Scientist: How does an antibody grip a patch of helices and loop where oily side chains lie among amides, a carboxylate and exposed backbone? That is the problem posed by this Ltp family lipoprotein from the Terrabacteria group.

The target, possibly a single domain, is: MRSQLVSFEKYSQEASDYAVDNAGIDYNKQALEKAKQYQDTLAMSPDAIRDQLVNFDKFTQEEADYAVANLK

The starting heavy and light variable domains are: VH: QVQLQESGGGLVQPRGSLKLSCAASGFTFSDSVMNWVRQAPGKGLEWVARIRTSYSDYATYYADSVRDRFTISRDDSQSMLYLQMNNLKTEDTGIYYCVREDNQGAMDYWGQGTTLTVSS VL: DIQLTQSPSSLAVSAGEKVTMNCKSSQNLIFELINVNLLAWYRQKPGQSPKLLIYWASNRYSGVPDRFTGSGSGTDFTLTISSVQAEDLAVYYCKQRLSGTTFGGGTKLEIK

Predicted structure:
Amino acid sequence: MRSQLVSFEKYSQEASDYAVDNAGIDYNKQALEKAKQYQDTLAMSPDAIRDQLVNFDKFTQEEADYAVANLK
Amino acid sequence: QVQLQESGGGLVQPRGSLKLSCAASGFTFSDSVMNWVRQAPGKGLEWVARIRTSYSDYATYYADSVRDRFTISRDDSQSMLYLQMNNLKTEDTGIYYCVREDNQGAMDYWGQGTTLTVSS
Amino acid sequence: DIQLTQSPSSLAVSAGEKVTMNCKSSQNLIFELINVNLLAWYRQKPGQSPKLLIYWASNRYSGVPDRFTGSGSGTDFTLTISSVQAEDLAVYYCKQRLSGTTFGGGTKLEIK
Repeated sequence: MRSQLVSFEKYSQEASDYAVDNAGIDYNKQALEKAKQYQDTLAMSPDAIRDQLVNFDKFTQEEADYAVANLK
Repeated sequence: QVQLQESGGGLVQPRGSLKLSCAASGFTFSDSVMNWVRQAPGKGLEWVARIRTSYSDYATYYADSVRDRFTISRDDSQSMLYLQMNNLKTEDTGIYYCVREDNQGAMDYWGQGTTLTVSS
Repeated sequence: DIQLTQSPSSLAVSAGEKVTMNCKSSQNLIFELINVNLLAWYRQKPGQSPKLLIYWASNRYSGVPDRFTGSGSGTDFTLTISSVQAEDLAVYYCKQRLSGTTFGGGTKLEIK
């Protein structure tokens, strides 16, 4: 959570939506970091990683797709 | 059915070179991380090298004992794994296994092995 | 570098007996991302290639008889054979995959 969220505590729903959007950006990066670990340590294929990220780690399909597309 | 068949072993003098091959069938070879594991006569198992898939730009990893002397490679179009061995030493003597990894990080299929003997 | 120490180095038992063998790791083998131990067990019968028995410390590989049980966590792991059969004459290896790949030195099981 950014410190600016504390300064926004008396602001409208738009400030809350901004905080959620920034968290969503962080989730793509987190999914990619986990995907790399699955690939490196468990030798998972990209399809197996996508399923793992969604079904076990509870990322969205979009976050898992981002992660798999950016493995290299 | 999954098959891994190593070949190319033989008798080599110290400082010599030899290339091992492994023909794979019965699975999608290009999706699997592959390894070489060796076993000196009467001794235990020693991991030698790993090569990953095109999804990881074919990244390679080596045991310290063989680093800079051995090169693992693969040809996905022909389902072949290779091990180029240079500057061979007597301690490289043993059976060399071609080994597949599964999605759990386990070595689930092993070939029959091919024997390398390094002797003067 | 992760070292695996297996004990005993060898043992001999009669068919039908229970066998326990140990694998000790110099480091914790837990893969935190999914909370599993990256420790596997392999059986190598005389003149044969190794075969996978157990992965993630306690999961039997497909087709492995239920007399084989893997247990333990962290640094201490055990393979148990509940009623040894003649075909279990082999050397048994543990292997870690958390950081690089390391095999233990093996436990040789003989049947009297």

Colleague: It has to combine nonpolar packing with suitable polar partners. The structures and binding effects here are computed, and only experiments could confirm them. Numbering runs sequentially along each chain, and each candidate is compared with the reference, the best design so far.

Scientist: Heavy Glu101, in CDR-H3, rests against target Ala43. What does Glu101→Arg do?

Colleague: It is expected to hurt badly, and no reliable binding pose emerges. Arginine's length or positive charge may be unwelcome beside the target's loop.

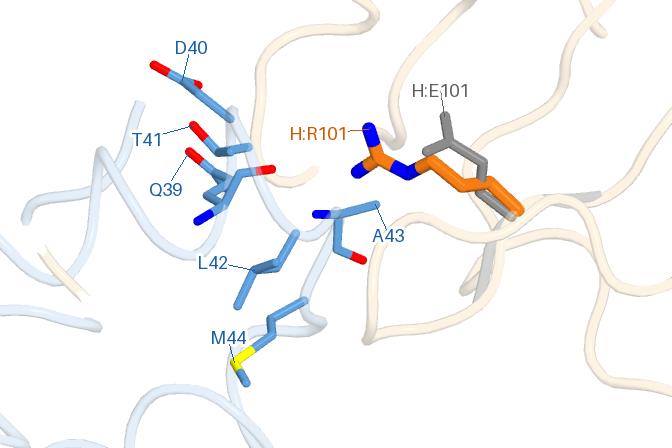
Heavy Glu101→Arg is overlaid on the earlier pose near target Ala43, with the old side chain gray, the new orange and target residues blue. Here and below, any dashes link polar atoms that lie close in one sampled model; only those that persist from model to model count as bonds in the text.

Scientist: What about heavy Ser56→Asn + heavy Gln104→Lys + light Ile34→Met? The serine hydrogen-bonds to target Gln39, the glutamine grazes target Leu42, and the isoleucine meets target Tyr38 and Phe56.

Colleague: This candidate is expected to help and becomes the reference. Heavy Asn56 keeps the bond and also packs against Gln39, heavy Lys104 stays peripheral, and light Met34 additionally reaches target Gln52. Heavy Tyr55 gains contact with target Val68 and Leu71, including a hydrogen bond to Val68's backbone. Fuller packing may explain the gain, but no single replacement can be credited.

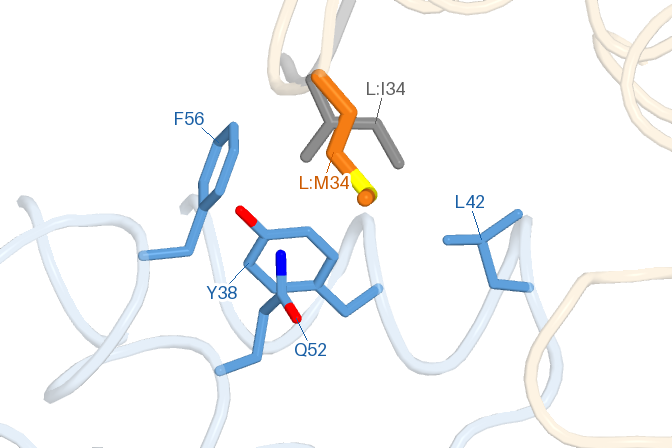
Light Ile34→Met is shown with target Tyr38, Leu42, Gln52 and Phe56.

Scientist: Heavy Asn103 touches target Met44 and Ala48 and hydrogen-bonds to the backbone of Ser45. How does Asn103→Arg fare?

Colleague: We should expect it to hurt severely. The complex becomes uncertain, perhaps because arginine cannot reproduce the short amide's fit against the backbone.

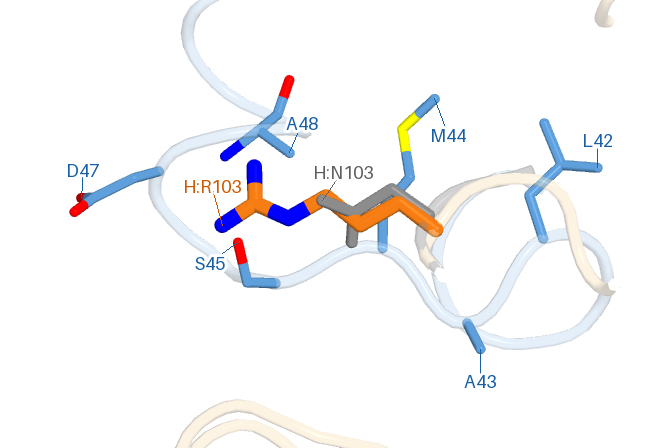
Heavy Asn103→Arg is overlaid on the earlier pose near target Met44, Ser45 and Ala48.

Scientist: In CDR-H2, heavy Tyr55 lies against target Pro46, Val68 and Leu71, with that backbone bond. And Tyr55→Thr?

Colleague: That is expected to hurt greatly, leaving no dependable pose. Threonine has a hydroxyl too, but probably lacks the reach and surface to cover this nonpolar patch.

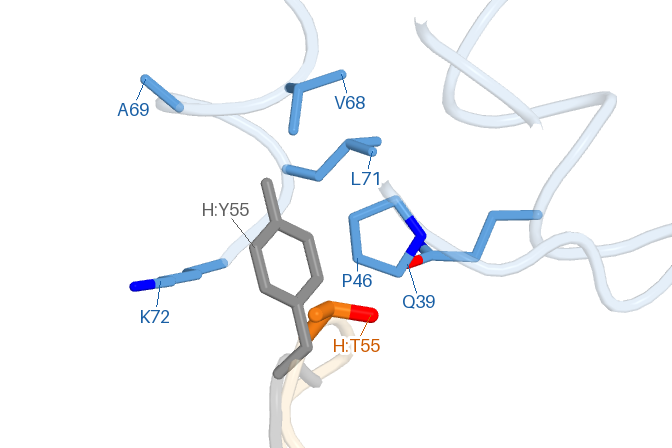
Heavy Tyr55→Thr is overlaid on the earlier pose near target Pro46, Val68 and Leu71.

Scientist: Suppose the same tyrosine, with the same contacts, undergoes Tyr55→Gln.

Colleague: This too is expected to hurt sharply, with the binding arrangement unresolved. Glutamine is longer than threonine and can donate hydrogen bonds, so the broad, rigid ring may be what both lack.

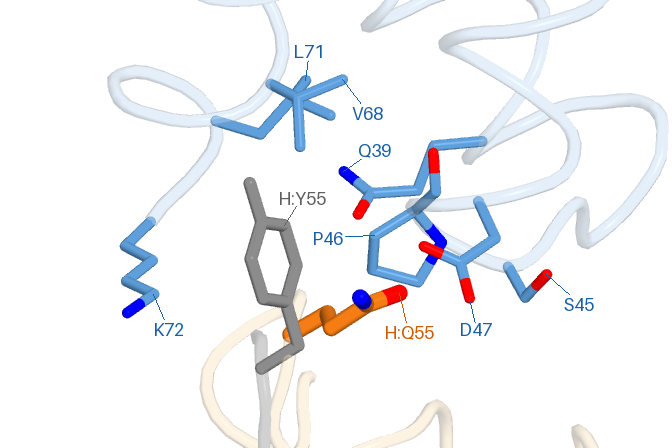
Heavy Tyr55→Gln is overlaid on the earlier pose near target Pro46, Val68 and Leu71.

Scientist: Consider heavy Glu101→Phe + light Met34→Tyr + light Leu98→Ser. The glutamate touches target Ala43, the methionine meets target Tyr38, Gln52 and Phe56, and the leucine brushes target Thr41.

Colleague: Together they are expected to hurt a great deal. No convincing pose remains. Either new ring could crowd the interface, though the effects cannot be separated.

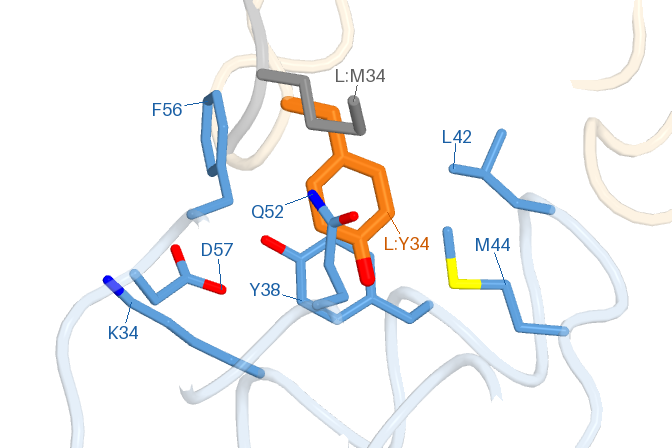
Light Met34→Tyr is overlaid on the earlier pose near target Tyr38, Gln52 and Phe56.

Scientist: Take heavy Arg52→Ser + heavy Tyr55→Phe + light Arg97→Lys. Arg52 forms a salt bridge with target Asp40, Tyr55 holds its patch around target Val68, and Arg97 bonds to Asp40's backbone and touches target Thr41.

Colleague: The combination is expected to hurt, and its placement is unclear. Serine cannot form the salt bridge, phenylalanine lacks the hydroxyl, and lysine has a smaller hydrogen-bonding head than arginine. Any of these could matter.

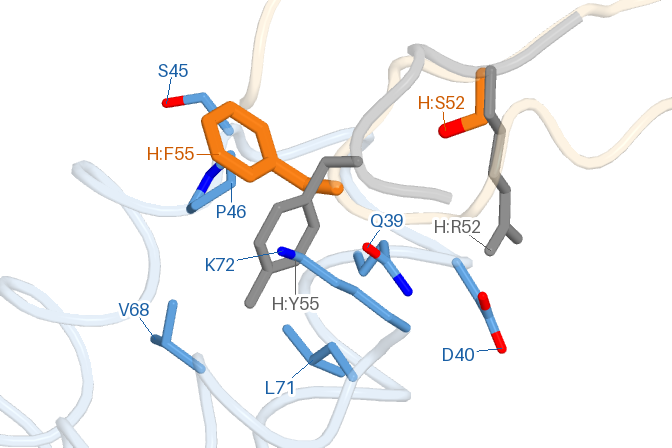
Heavy Tyr55→Phe + Arg52→Ser are overlaid on the earlier pose near target Asp40, Pro46 and Val68.

Scientist: How about heavy Tyr55→Ser + light Phe31→Tyr + light Leu38→Met? Besides Tyr55's patch, this involves Phe31's contacts with target Gln37, Tyr38, Thr41 and Leu42, and Leu38's with the latter pair.

Colleague: These are expected to hurt markedly, giving no trustworthy pose. Losing the heavy-chain ring might suffice, judging by the earlier candidates, so we learn little about the light-chain replacements.

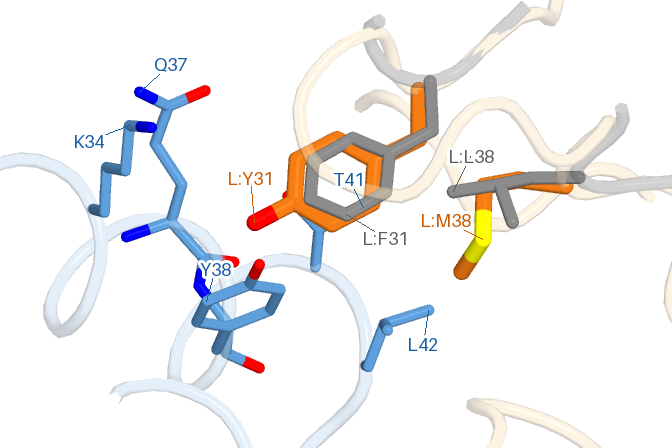
Light Phe31→Tyr + Leu38→Met are overlaid on the earlier pose near target Gln37, Tyr38, Thr41 and Leu42.

Scientist: And light Phe31→Asp alone, at that CDR-L1 position against target Gln37, Tyr38, Thr41 and Leu42?

Colleague: Expect it to hurt badly. The antibody has no well-defined placement. Aspartate presumably gives up the ring's packing and brings a charge to a largely nonpolar surface.

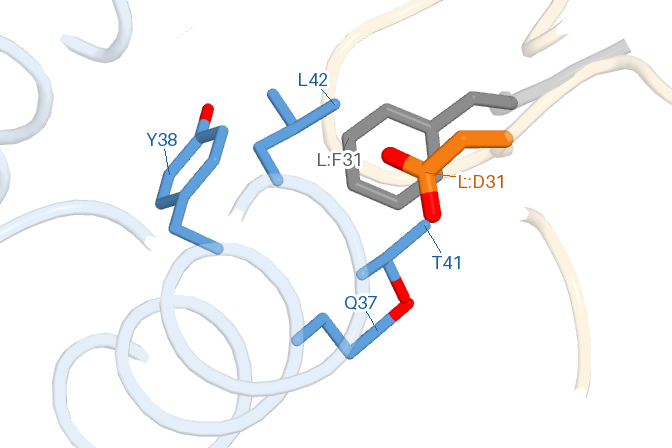
Light Phe31→Asp is overlaid on the earlier pose near target Gln37, Tyr38, Thr41 and Leu42.

Scientist: Back at heavy Glu101, against target Ala43, what follows from Glu101→Asp?

Colleague: It is expected to help, and the reference now carries it. Asp101 makes no consistent target contact, while light Arg97 gains a bond to target Thr41's backbone. Heavy Asn103 and Gly105 lose their bonds to the target backbone, and heavy Tyr55 loses its packing on target Val68. These contacts do not explain the gain.

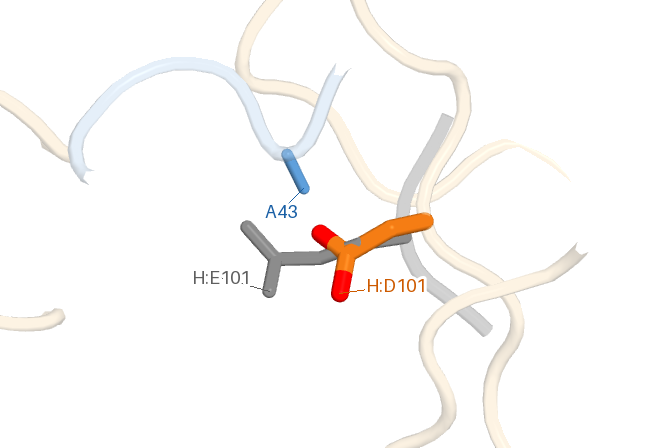
Heavy Glu101→Asp is shown with target Ala43.

Scientist: Heavy Val33, in CDR-H1, also touches target Ala43. What of Val33→Phe?

Colleague: This replacement is expected to help and joins the reference. The ring spans target Ala43 and Gln39. Heavy Asn103 and Gly105 regain their bonds to the backbones of target Ser45 and Leu42, although heavy Arg52 loses bonds to those of target Gln39 and Asp40. The larger side chain plausibly fills spare room and steadies the loop contacts.

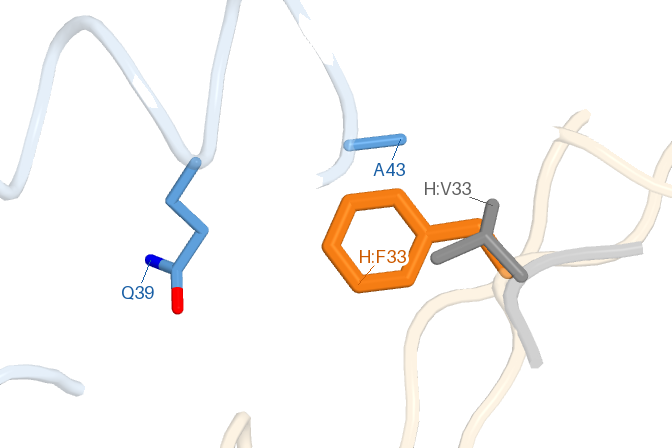
Heavy Val33→Phe is shown with target Gln39 and Ala43.

Scientist: In this reference, heavy Asp101 does touch target Ala43. What happens with Asp101→Asn?

Colleague: It is expected to make little difference, so aspartate stays. Asparagine keeps the contact, suggesting that a short polar side chain matters more here than negative charge.

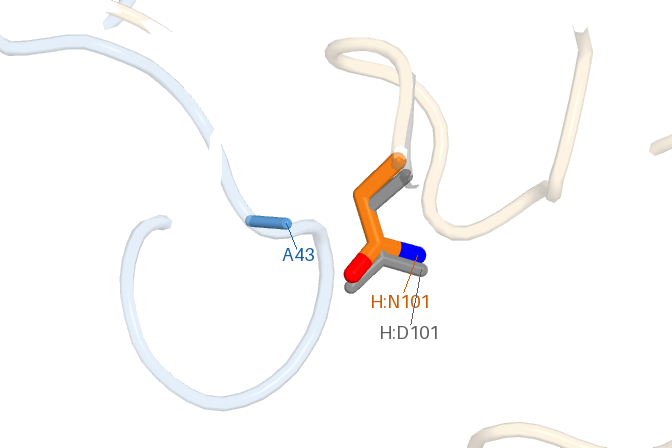
Heavy Asp101→Asn is shown with target Ala43.

Scientist: Light Met34 sits against target Tyr38, Gln52 and Phe56. How does Met34→Ser compare?

Colleague: It is expected to hurt substantially. Serine only skims target Leu42, Gln52 and Phe56, and the Tyr38 packing disappears. It probably leaves empty a space that isoleucine or methionine can fill.

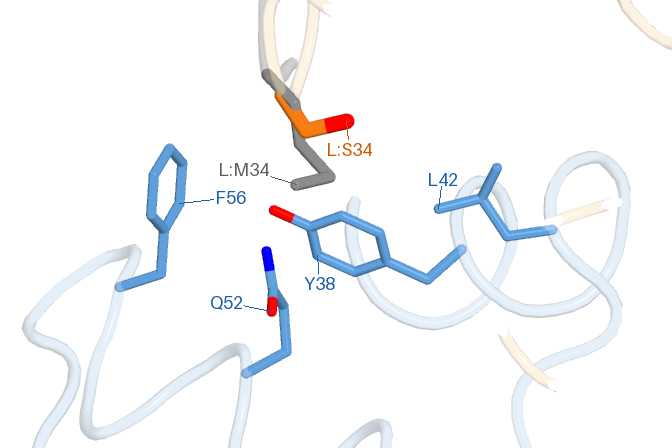
Light Met34→Ser is shown with target Tyr38, Leu42, Gln52 and Phe56.

Scientist: Heavy Asn103 now touches target Met44 and bonds to Ser45's backbone. What about Asn103→Leu?

Colleague: That is expected to hurt severely. Leucine still meets Met44, but its side chain cannot hydrogen-bond. Taken with the arginine candidate, this suggests that both compact size and polarity count.

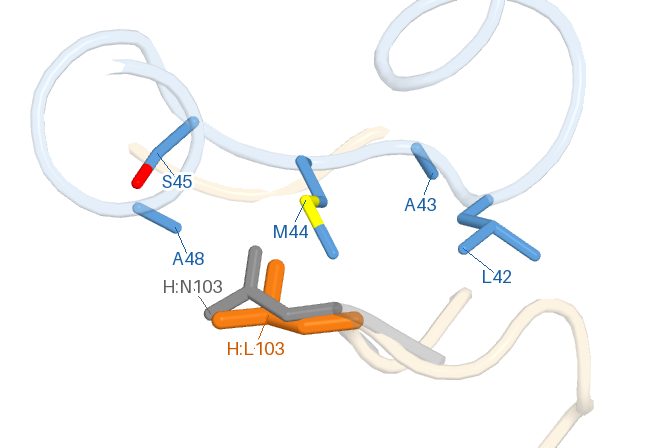
Heavy Asn103→Leu is shown with target Met44, Ser45 and Ala48.

Scientist: Consider heavy Phe33→Ile + heavy Asn56→Leu + light Leu33→Phe. Phe33 covers target Gln39 and Ala43, Asn56 bonds to Gln39, and Leu33 lies along target Lys34, Gln37 and Tyr38.

Colleague: The set is expected to hurt greatly, with no credible pose. Lost ring packing, a missing hydrogen bond or crowding against the helix could each contribute.

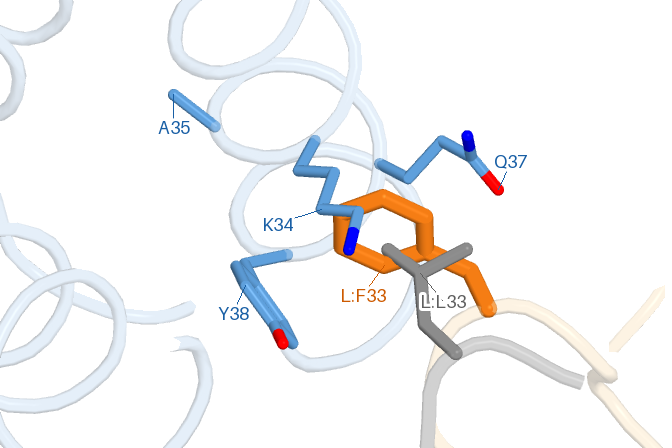
Light Leu33→Phe is overlaid on the earlier pose near target Lys34, Gln37 and Tyr38.

Scientist: Which design comes out best overall?

Colleague: The one carrying heavy Val33→Phe + Ser56→Asn + Glu101→Asp + Gln104→Lys, together with light Ile34→Met. It is predicted to be far better than the start, with moderate confidence in its interface.

Its sequences are: VH: QVQLQESGGGLVQPRGSLKLSCAASGFTFSDSFMNWVRQAPGKGLEWVARIRTSYNDYATYYADSVRDRFTISRDDSQSMLYLQMNNLKTEDTGIYYCVRDDNKGAMDYWGQGTTLTVSS VL: DIQLTQSPSSLAVSAGEKVTMNCKSSQNLIFELMNVNLLAWYRQKPGQSPKLLIYWASNRYSGVPDRFTGSGSGTDFTLTISSVQAEDLAVYYCKQRLSGTTFGGGTKLEIK

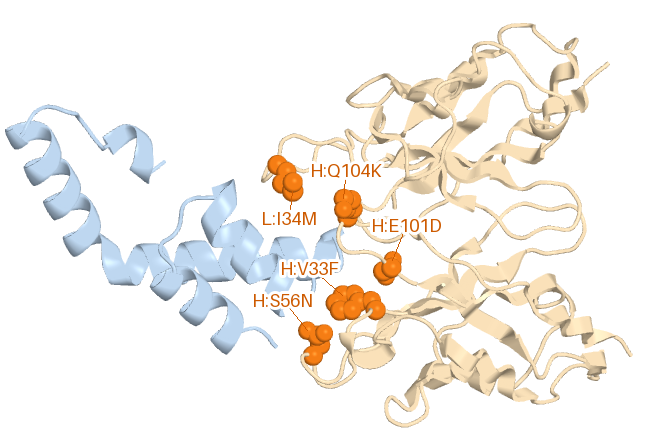
The final complex shows the target in pale blue and the antibody in pale orange, with changed side chains as orange spheres.

Scientist: So what does this target want from a binder?

Colleague: The predictions favor aromatic rings at heavy 33, heavy 55 and light 31, and a sizeable nonpolar side chain such as methionine at light 34. Along the target's loop, they favor asparagine at heavy 103 and a short polar residue at heavy 101, with heavy Gly105 bonding backbone to backbone. Heavy Arg52's salt bridge, heavy Asn56's hydrogen bond and the packing of light Leu33 and Leu38 complete the interface, though none is tested alone. The predictions argue against arginine at heavy 101 or 103, leucine at heavy 103, and smaller polar side chains at heavy 55, light 31 or light 34.